User: The target is a ferritin/DPS protein domain-containing protein.

Target sequence: MATEFKDEINSNKPAAIFALMLLHEVTNAHLLHWATNSFSKHEALGEFYDSLNDKADAYVEAYMGKYGQLKIDGYPEVYSLPNTDEVAHLEDFSNNVKKVRGMLPQDSELNNLVDEIADLIDGTLYKLRFLK

Starting binder: SLNLRKFLRQVFEGSDISPEFRKELKGLMEQAKEAIKAGDQKKVQALMKEAADKAKKHNKKLSENFLKIADFAGSGQLMLFPEFLVEELLKVLD

A model of the two together, with the target as the first chain:
Amino acid sequence: MATEFKDEINSNKPAAIFALMLLHEVTNAHLLHWATNSFSKHEALGEFYDSLNDKADAYVEAYMGKYGQLKIDGYPEVYSLPNTDEVAHLEDFSNNVKKVRGMLPQDSELNNLVDEIADLIDGTLYKLRFLK
Amino acid sequence: SLNLRKFLRQVFEGSDISPEFRKELKGLMEQAKEAIKAGDQKKVQALMKEAADKAKKHNKKLSENFLKIADFAGSGQLMLFPEFLVEELLKVLD
Repeated sequence: MATEFKDEINSNKPAAIFALMLLHEVTNAHLLHWATNSFSKHEALGEFYDSLNDKADAYVEAYMGKYGQLKIDGYPEVYSLPNTDEVAHLEDFSNNVKKVRGMLPQDSELNNLVDEIADLIDGTLYKLRFLK
Repeated sequence: SLNLRKFLRQVFEGSDISPEFRKELKGLMEQAKEAIKAGDQKKVQALMKEAADKAKKHNKKLSENFLKIADFAGSGQLMLFPEFLVEELLKVLD
């Protein structure tokens, strides 16, 4: 057979990268939460990174339940600091989620969890754009 | 999803890939590896686009994969995808 154990490990690589991307965003949103002098943005970002942390955990655990243990044995040596324009930052994150989800398994249960992340982003963008 | 290693082996273990293309691609991937280390997202993106252009007449799916990865290279959050492709491709080209 041409398929090897290494090929199976590599097919799980997109999910491992997605997990790291989500946790990196939790940290970035936390940094923006501290950096803003806007009370409404402070509250919106606080709710956002808390909820994102929970949803990241939910996705990774559901993934591992279906596909086995993820090997997350490294992370980027270079982090991107967040864009201090909070709306632009979350718009970029939203776009990145859209790009990555096409590389993830398309099971309806996993897609529902990604939809919850997308919904969280949209709700947070509403708050950042319109609430004072 | 990307079954990347299997796909790359199928492309490059066939007899139809010219030595000139392999050499050009290896050179581009070595430059991309250095650009990734330097965090130069714009250069990584440009190199992936150049690789896509070079691959176009050799393998359409390979070219499309380079374009997809070029799109990812525009964001620091997604740089692990170009890094993964470059690592796997250099293994196949050696």

Advisor: All structures and binding outcomes here are computed predictions, not measurements.

User: Binder Phe72 rests against target Lys99 and Met103. How does predicted affinity change with F72M?

Advisor: It falls, and the mutant cannot be placed reliably on the target. This interface may depend on the ring's broad, rigid surface. The starting binder remains the template for further substitutions.

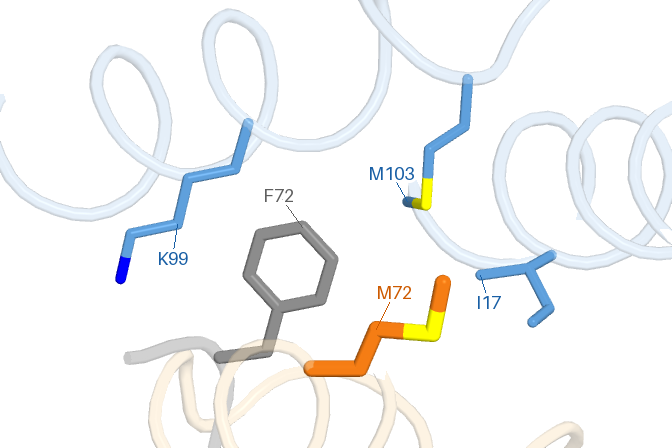
F72M near target Ile17, Lys99 and Met103, with the old side chain gray, the new one orange and target residues blue. Here and below, any dashes link polar atoms that lie close in one sampled model; only those that persist from model to model count as bonds in the text.

User: Binder Lys68 lies against target Met103. Is predicted binding worse or better with K68N?

Advisor: Worse, with no dependable pose. Asparagine may be too short to replace lysine's packing. Lys68 stays.

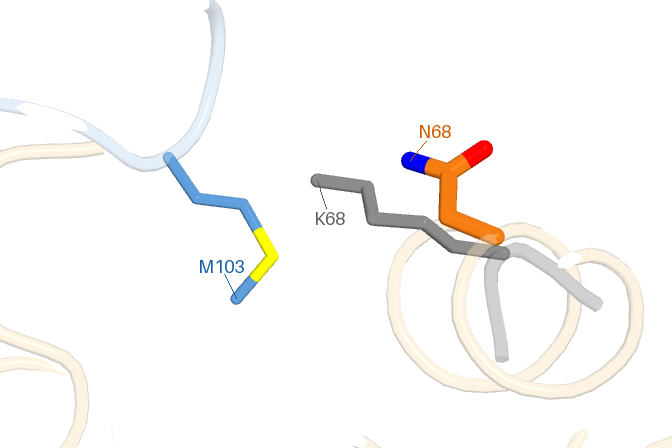
K68N beside target Met103.

User: Binder Phe84 contacts target Lys13. What does F84Y do to modelled binding?

Advisor: It strengthens it. Tyr84 reaches target Pro14 as well as Lys13, although binder Leu2 loses target Met103. Tyrosine keeps the ring and adds a hydroxyl, which plausibly suits this partly polar patch. This mutant becomes the template.

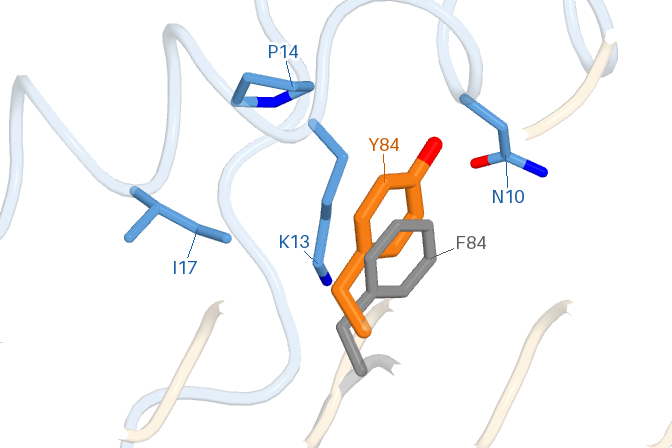
F84Y with target Asn10, Lys13, Pro14 and Ile17.

User: Binder Leu80 sits on target Ile17 and Pro76. Does L80Q improve predicted binding?

Advisor: No, it stays about the same. The pose shifts, but Gln80 touches the same residues, perhaps using its methylene groups in place of leucine's branch. The template keeps Leu80.

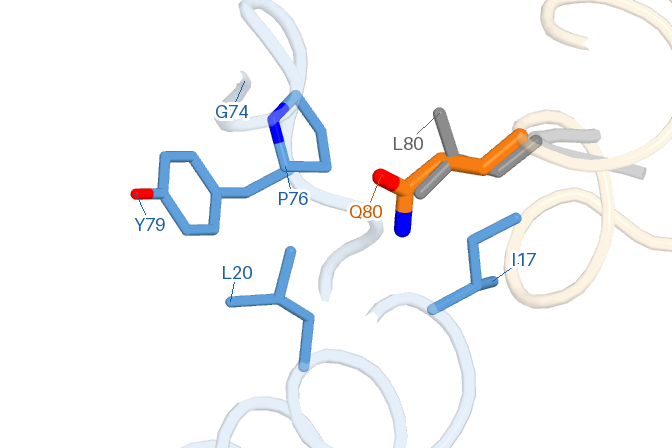
L80Q with target Ile17, Leu20, Gly74, Pro76 and Tyr79.

User: Binder Asn3 grazes target Ser11, Phe72 meets target Lys99 and Met103, and Tyr84 meets target Lys13 and Pro14. Is the predicted effect of N3D, F72M and Y84H positive, negative or null?

Advisor: Strongly negative, leaving no trustworthy pose. Altering both aromatic contacts may cost too much packing, but the substitutions' effects cannot be separated. None is kept.

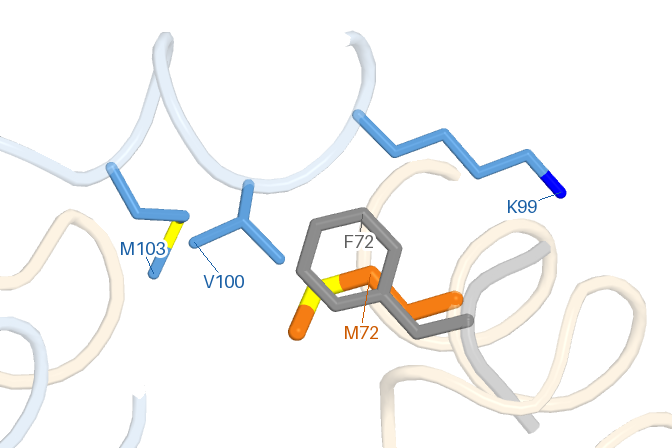
F72M, laid onto the earlier design's pose, with target Lys99, Val100 and Met103.

User: Binder Arg5 brushes target Asp7 and Asn10, Phe81 nestles among target Pro14, Ile17, Val100 and Met103, and Tyr84 is as before. Describe the change in predicted affinity with R5V, F81L and Y84E.

Advisor: It falls sharply, and the pose becomes uncertain. Losing two rings and putting a negative charge near a hydrophobic patch could explain this, though no single cause is isolated. The template stands.

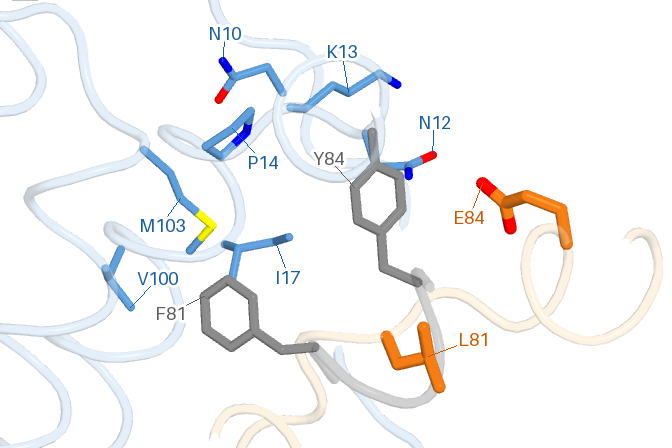
F81L and Y84E with target Asn10, Lys13, Pro14, Ile17, Val100 and Met103.

User: Binder Lys68 now only skims target Gly102 and Met103. Is modelled binding worse or better with K68F?

Advisor: Worse, without a reliable pose, so lysine stays. Such faint contact doesn't explain the loss. Since asparagine also fares worse, lysine's charge or flexibility may matter.

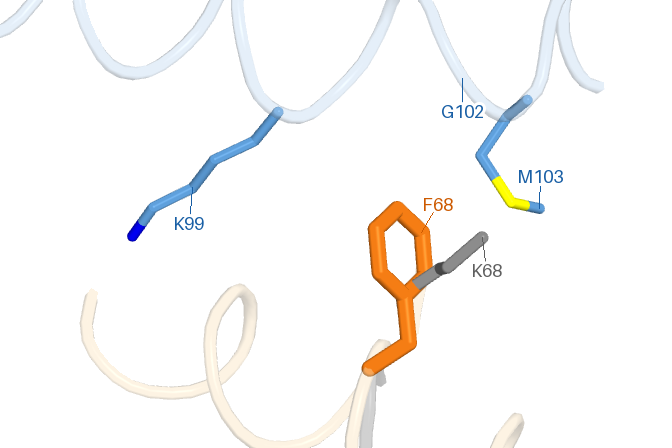
K68F, laid onto the earlier design's pose, with target Lys99, Gly102 and Met103.

User: Binder Leu78 leans on target Asn96 and Lys99, while Phe72 and Tyr84 retain their contacts. What do F72D, L78S and Y84N do to predicted binding?

Advisor: They weaken it greatly, and no convincing pose emerges. Three large side chains become small and polar, probably stripping away packing surface, though each one's share is unknown. All are discarded.

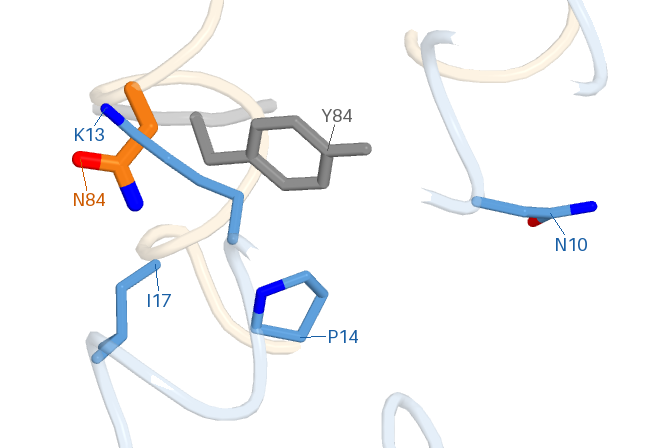
Y84N with target Asn10, Lys13, Pro14 and Ile17.

User: Does L78Y alone, replacing that leucine against target Asn96 and Lys99, improve predicted binding?

Advisor: No, it is far worse, with no settled pose. Tyrosine may be too bulky for the space against this target helix. Leu78 stays.

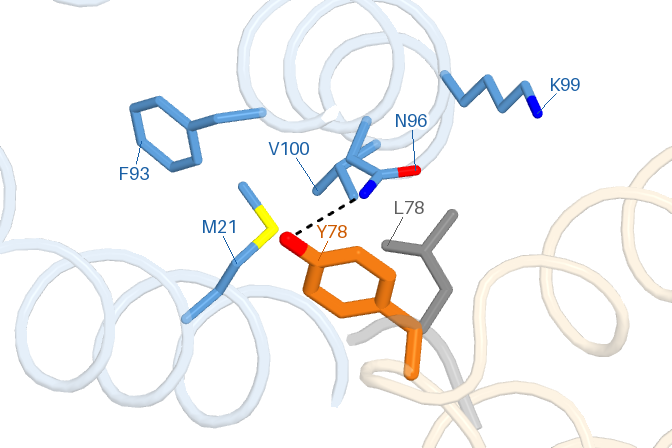
L78Y with target Met21, Phe93, Asn96, Lys99 and Val100.

User: At the same site, is the computed effect of L78M positive, negative or null?

Advisor: Negative, though less so than tyrosine, and again the pose is unreliable. Methionine is hydrophobic and similar in size, so leucine's compact, branched shape seems to matter. The template is unchanged.

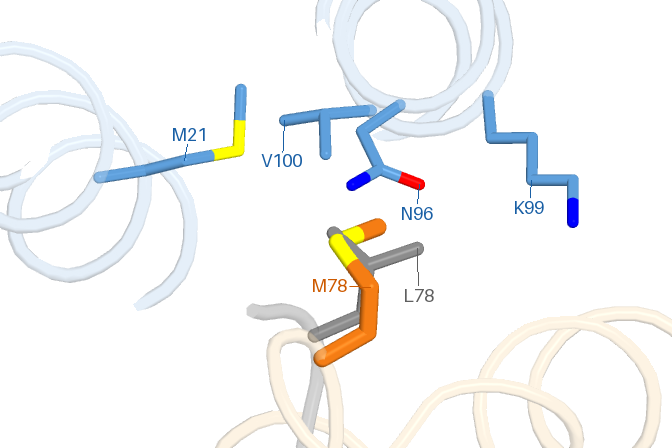
L78M with target Met21, Asn96, Lys99 and Val100.

User: Binder Leu2, Gly76 and Pro82 have no lasting target contacts. How does predicted affinity respond to L2G, G76K and P82V?

Advisor: It rises sharply, making this the template. The pose shifts: Lys76 meets target Ser80, Gly2 grazes target Gly102 and Met103, and Val82 has no stable contact. Binder Phe72 and Leu78 reach target Val100, and binder Gln77 hydrogen-bonds to target Glu25. Replacing glycine and proline may steady the binder's fifth helix, but no one substitution can be credited.

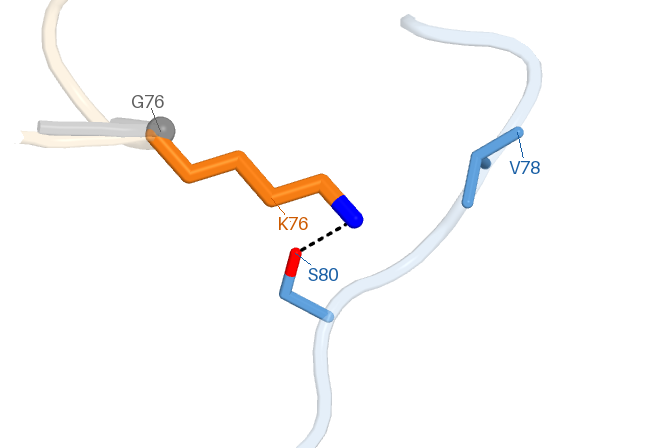
G76K with target Val78 and Ser80.

User: Binder Phe7, in the first helix, makes no regular contact with the target. Is predicted binding worse or better with F7T?

Advisor: Neither; it is essentially unchanged. Thr7 also stays off the interface, which probably explains the tolerance. Phe7 is retained.

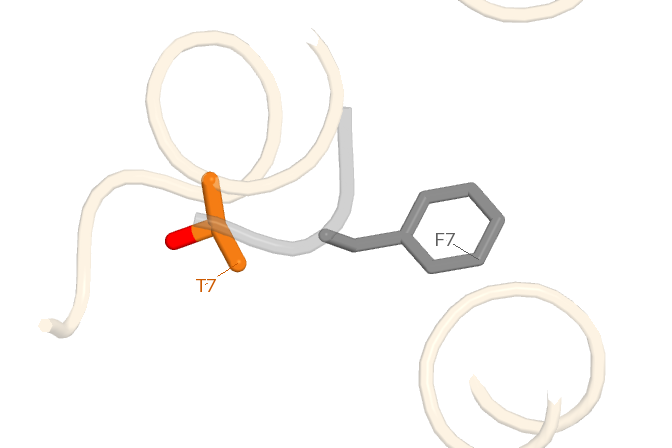
F7T, with no target residue close enough to draw.

User: Binder Phe72 now presses on target Lys99 and Val100. What does F72M do to modelled binding in this template?

Advisor: Nothing notable. Met72 only brushes target Val100 and Met103, while binder Leu78 picks up target Met21. The same substitution hurts the starting binder, so the shifted interface may rely less on this ring. The template keeps Phe72.

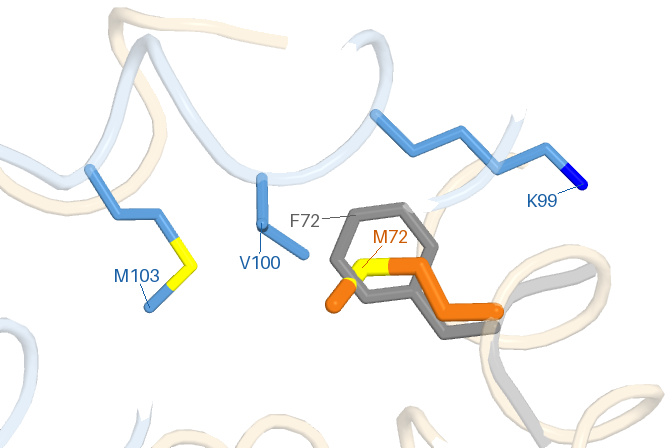
F72M with target Lys99, Val100 and Met103.

User: Binder Gly2 skims target Gly102 and Met103, Arg9 has no steady partner, and Tyr84 covers target Lys13, Pro14, Ile17 and Met103. Do G2A, R9H and Y84R improve predicted binding?

Advisor: No, it is much worse. Ala2 and His9 change little in their contacts. Arg84 forms a salt bridge with target Glu8 and keeps Lys13 and Ile17, but loses Pro14 and Met103. Binder Gln77 gains target Phe93. The new bridge may not repay the lost ring packing, though the other substitutions could contribute. None carries forward.

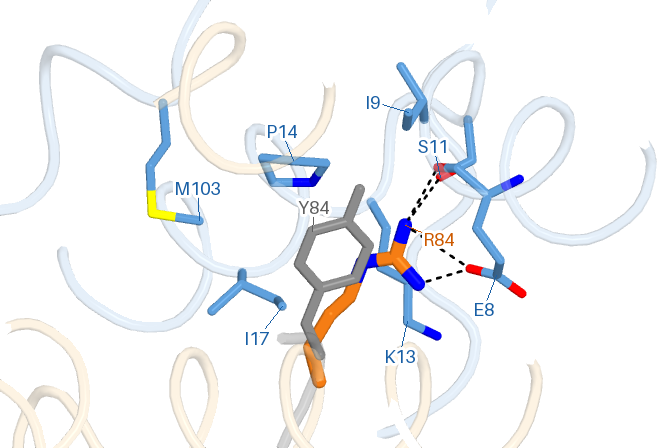
Y84R with target Glu8, Ile9, Ser11, Lys13, Pro14, Ile17 and Met103.

User: Binder Gly14, in the first helix, has no persistent target contact. Is the predicted effect of G14S positive, negative or null?

Advisor: Positive, and this becomes the template. Ser14 makes no steady contact either, but binder Arg9 gains target Phe5, and binder Phe12 gains target Thr3 and Glu4. Serine, being less flexible than glycine, may help hold this helix against the target's N-terminal loop.

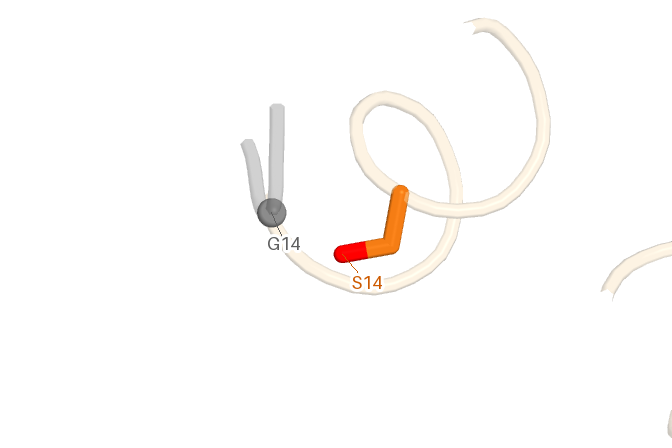
G14S, with no target residue near enough to show.

User: Binder Phe81 fits among target Pro14, Ile17, Phe18, Val100 and Met103. Describe the change in predicted affinity with F81H.

Advisor: It drops steeply. His81 loses target Pro14 and Phe18. Binder Leu4 gains target Met103, but binder Arg5 loses its salt bridge to target Asp7, and Tyr84 its hydrogen bond to the backbone of target Asn10. A smaller, polar ring probably suits this hydrophobic pocket poorly. Phe81 stays.

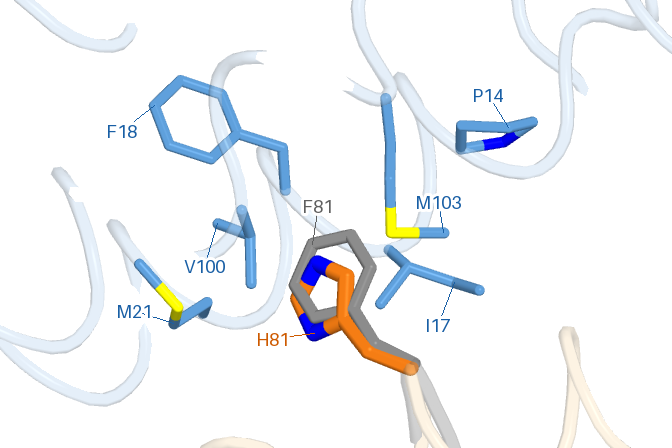
F81H with target Pro14, Ile17, Phe18, Met21, Val100 and Met103.

User: Which design is best overall?

Advisor: The one carrying L2G, G14S, G76K, P82V and F84Y. It has a confidently modelled interface and is predicted to bind far better than the starting binder.

Final sequence: SGNLRKFLRQVFESSDISPEFRKELKGLMEQAKEAIKAGDQKKVQALMKEAADKAKKHNKKLSENFLKIADFAGSKQLMLFVEYLVEELLKVLD

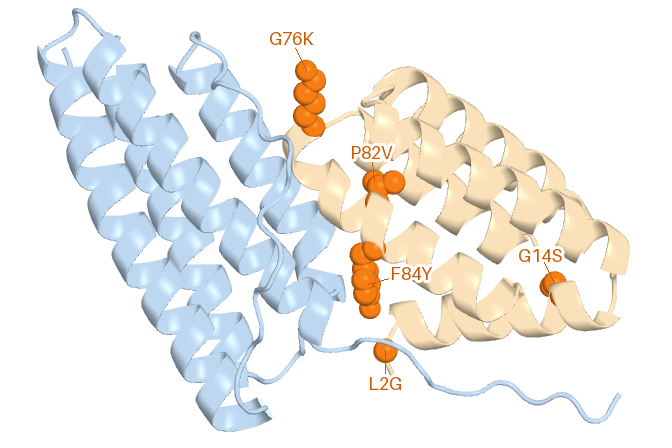
The final complex, with the target pale blue, the binder pale orange and side chains that differ from the start as orange spheres.

User: What does this target want from a binder?

Advisor: The predictions favor hydrophobic packing across the target helices bearing Ile17 and Val100. On the binder, that means phenylalanine at 81, branched leucine at 78, and tyrosine at 84, which both packs and hydrogen-bonds to the backbone of target Asn10. Phenylalanine is the safer choice at 72, while 80 accepts leucine or glutamine.

Polar contacts surround this core, though their individual value is untested: binder Asp71 with target Lys99, Ser75 with target Asn96, Gln77 with target Glu25 and Asn96, and Arg5 with target Asp7. Binder Leu8, Arg9 and Phe12 cover the target's N-terminal loop, apparently helped by serine at 14.

The predictions argue against histidine at 81, tyrosine or methionine at 78, and asparagine or phenylalanine at 68. They also discourage replacing Tyr84 with charged or smaller polar residues, although those appear only alongside other substitutions.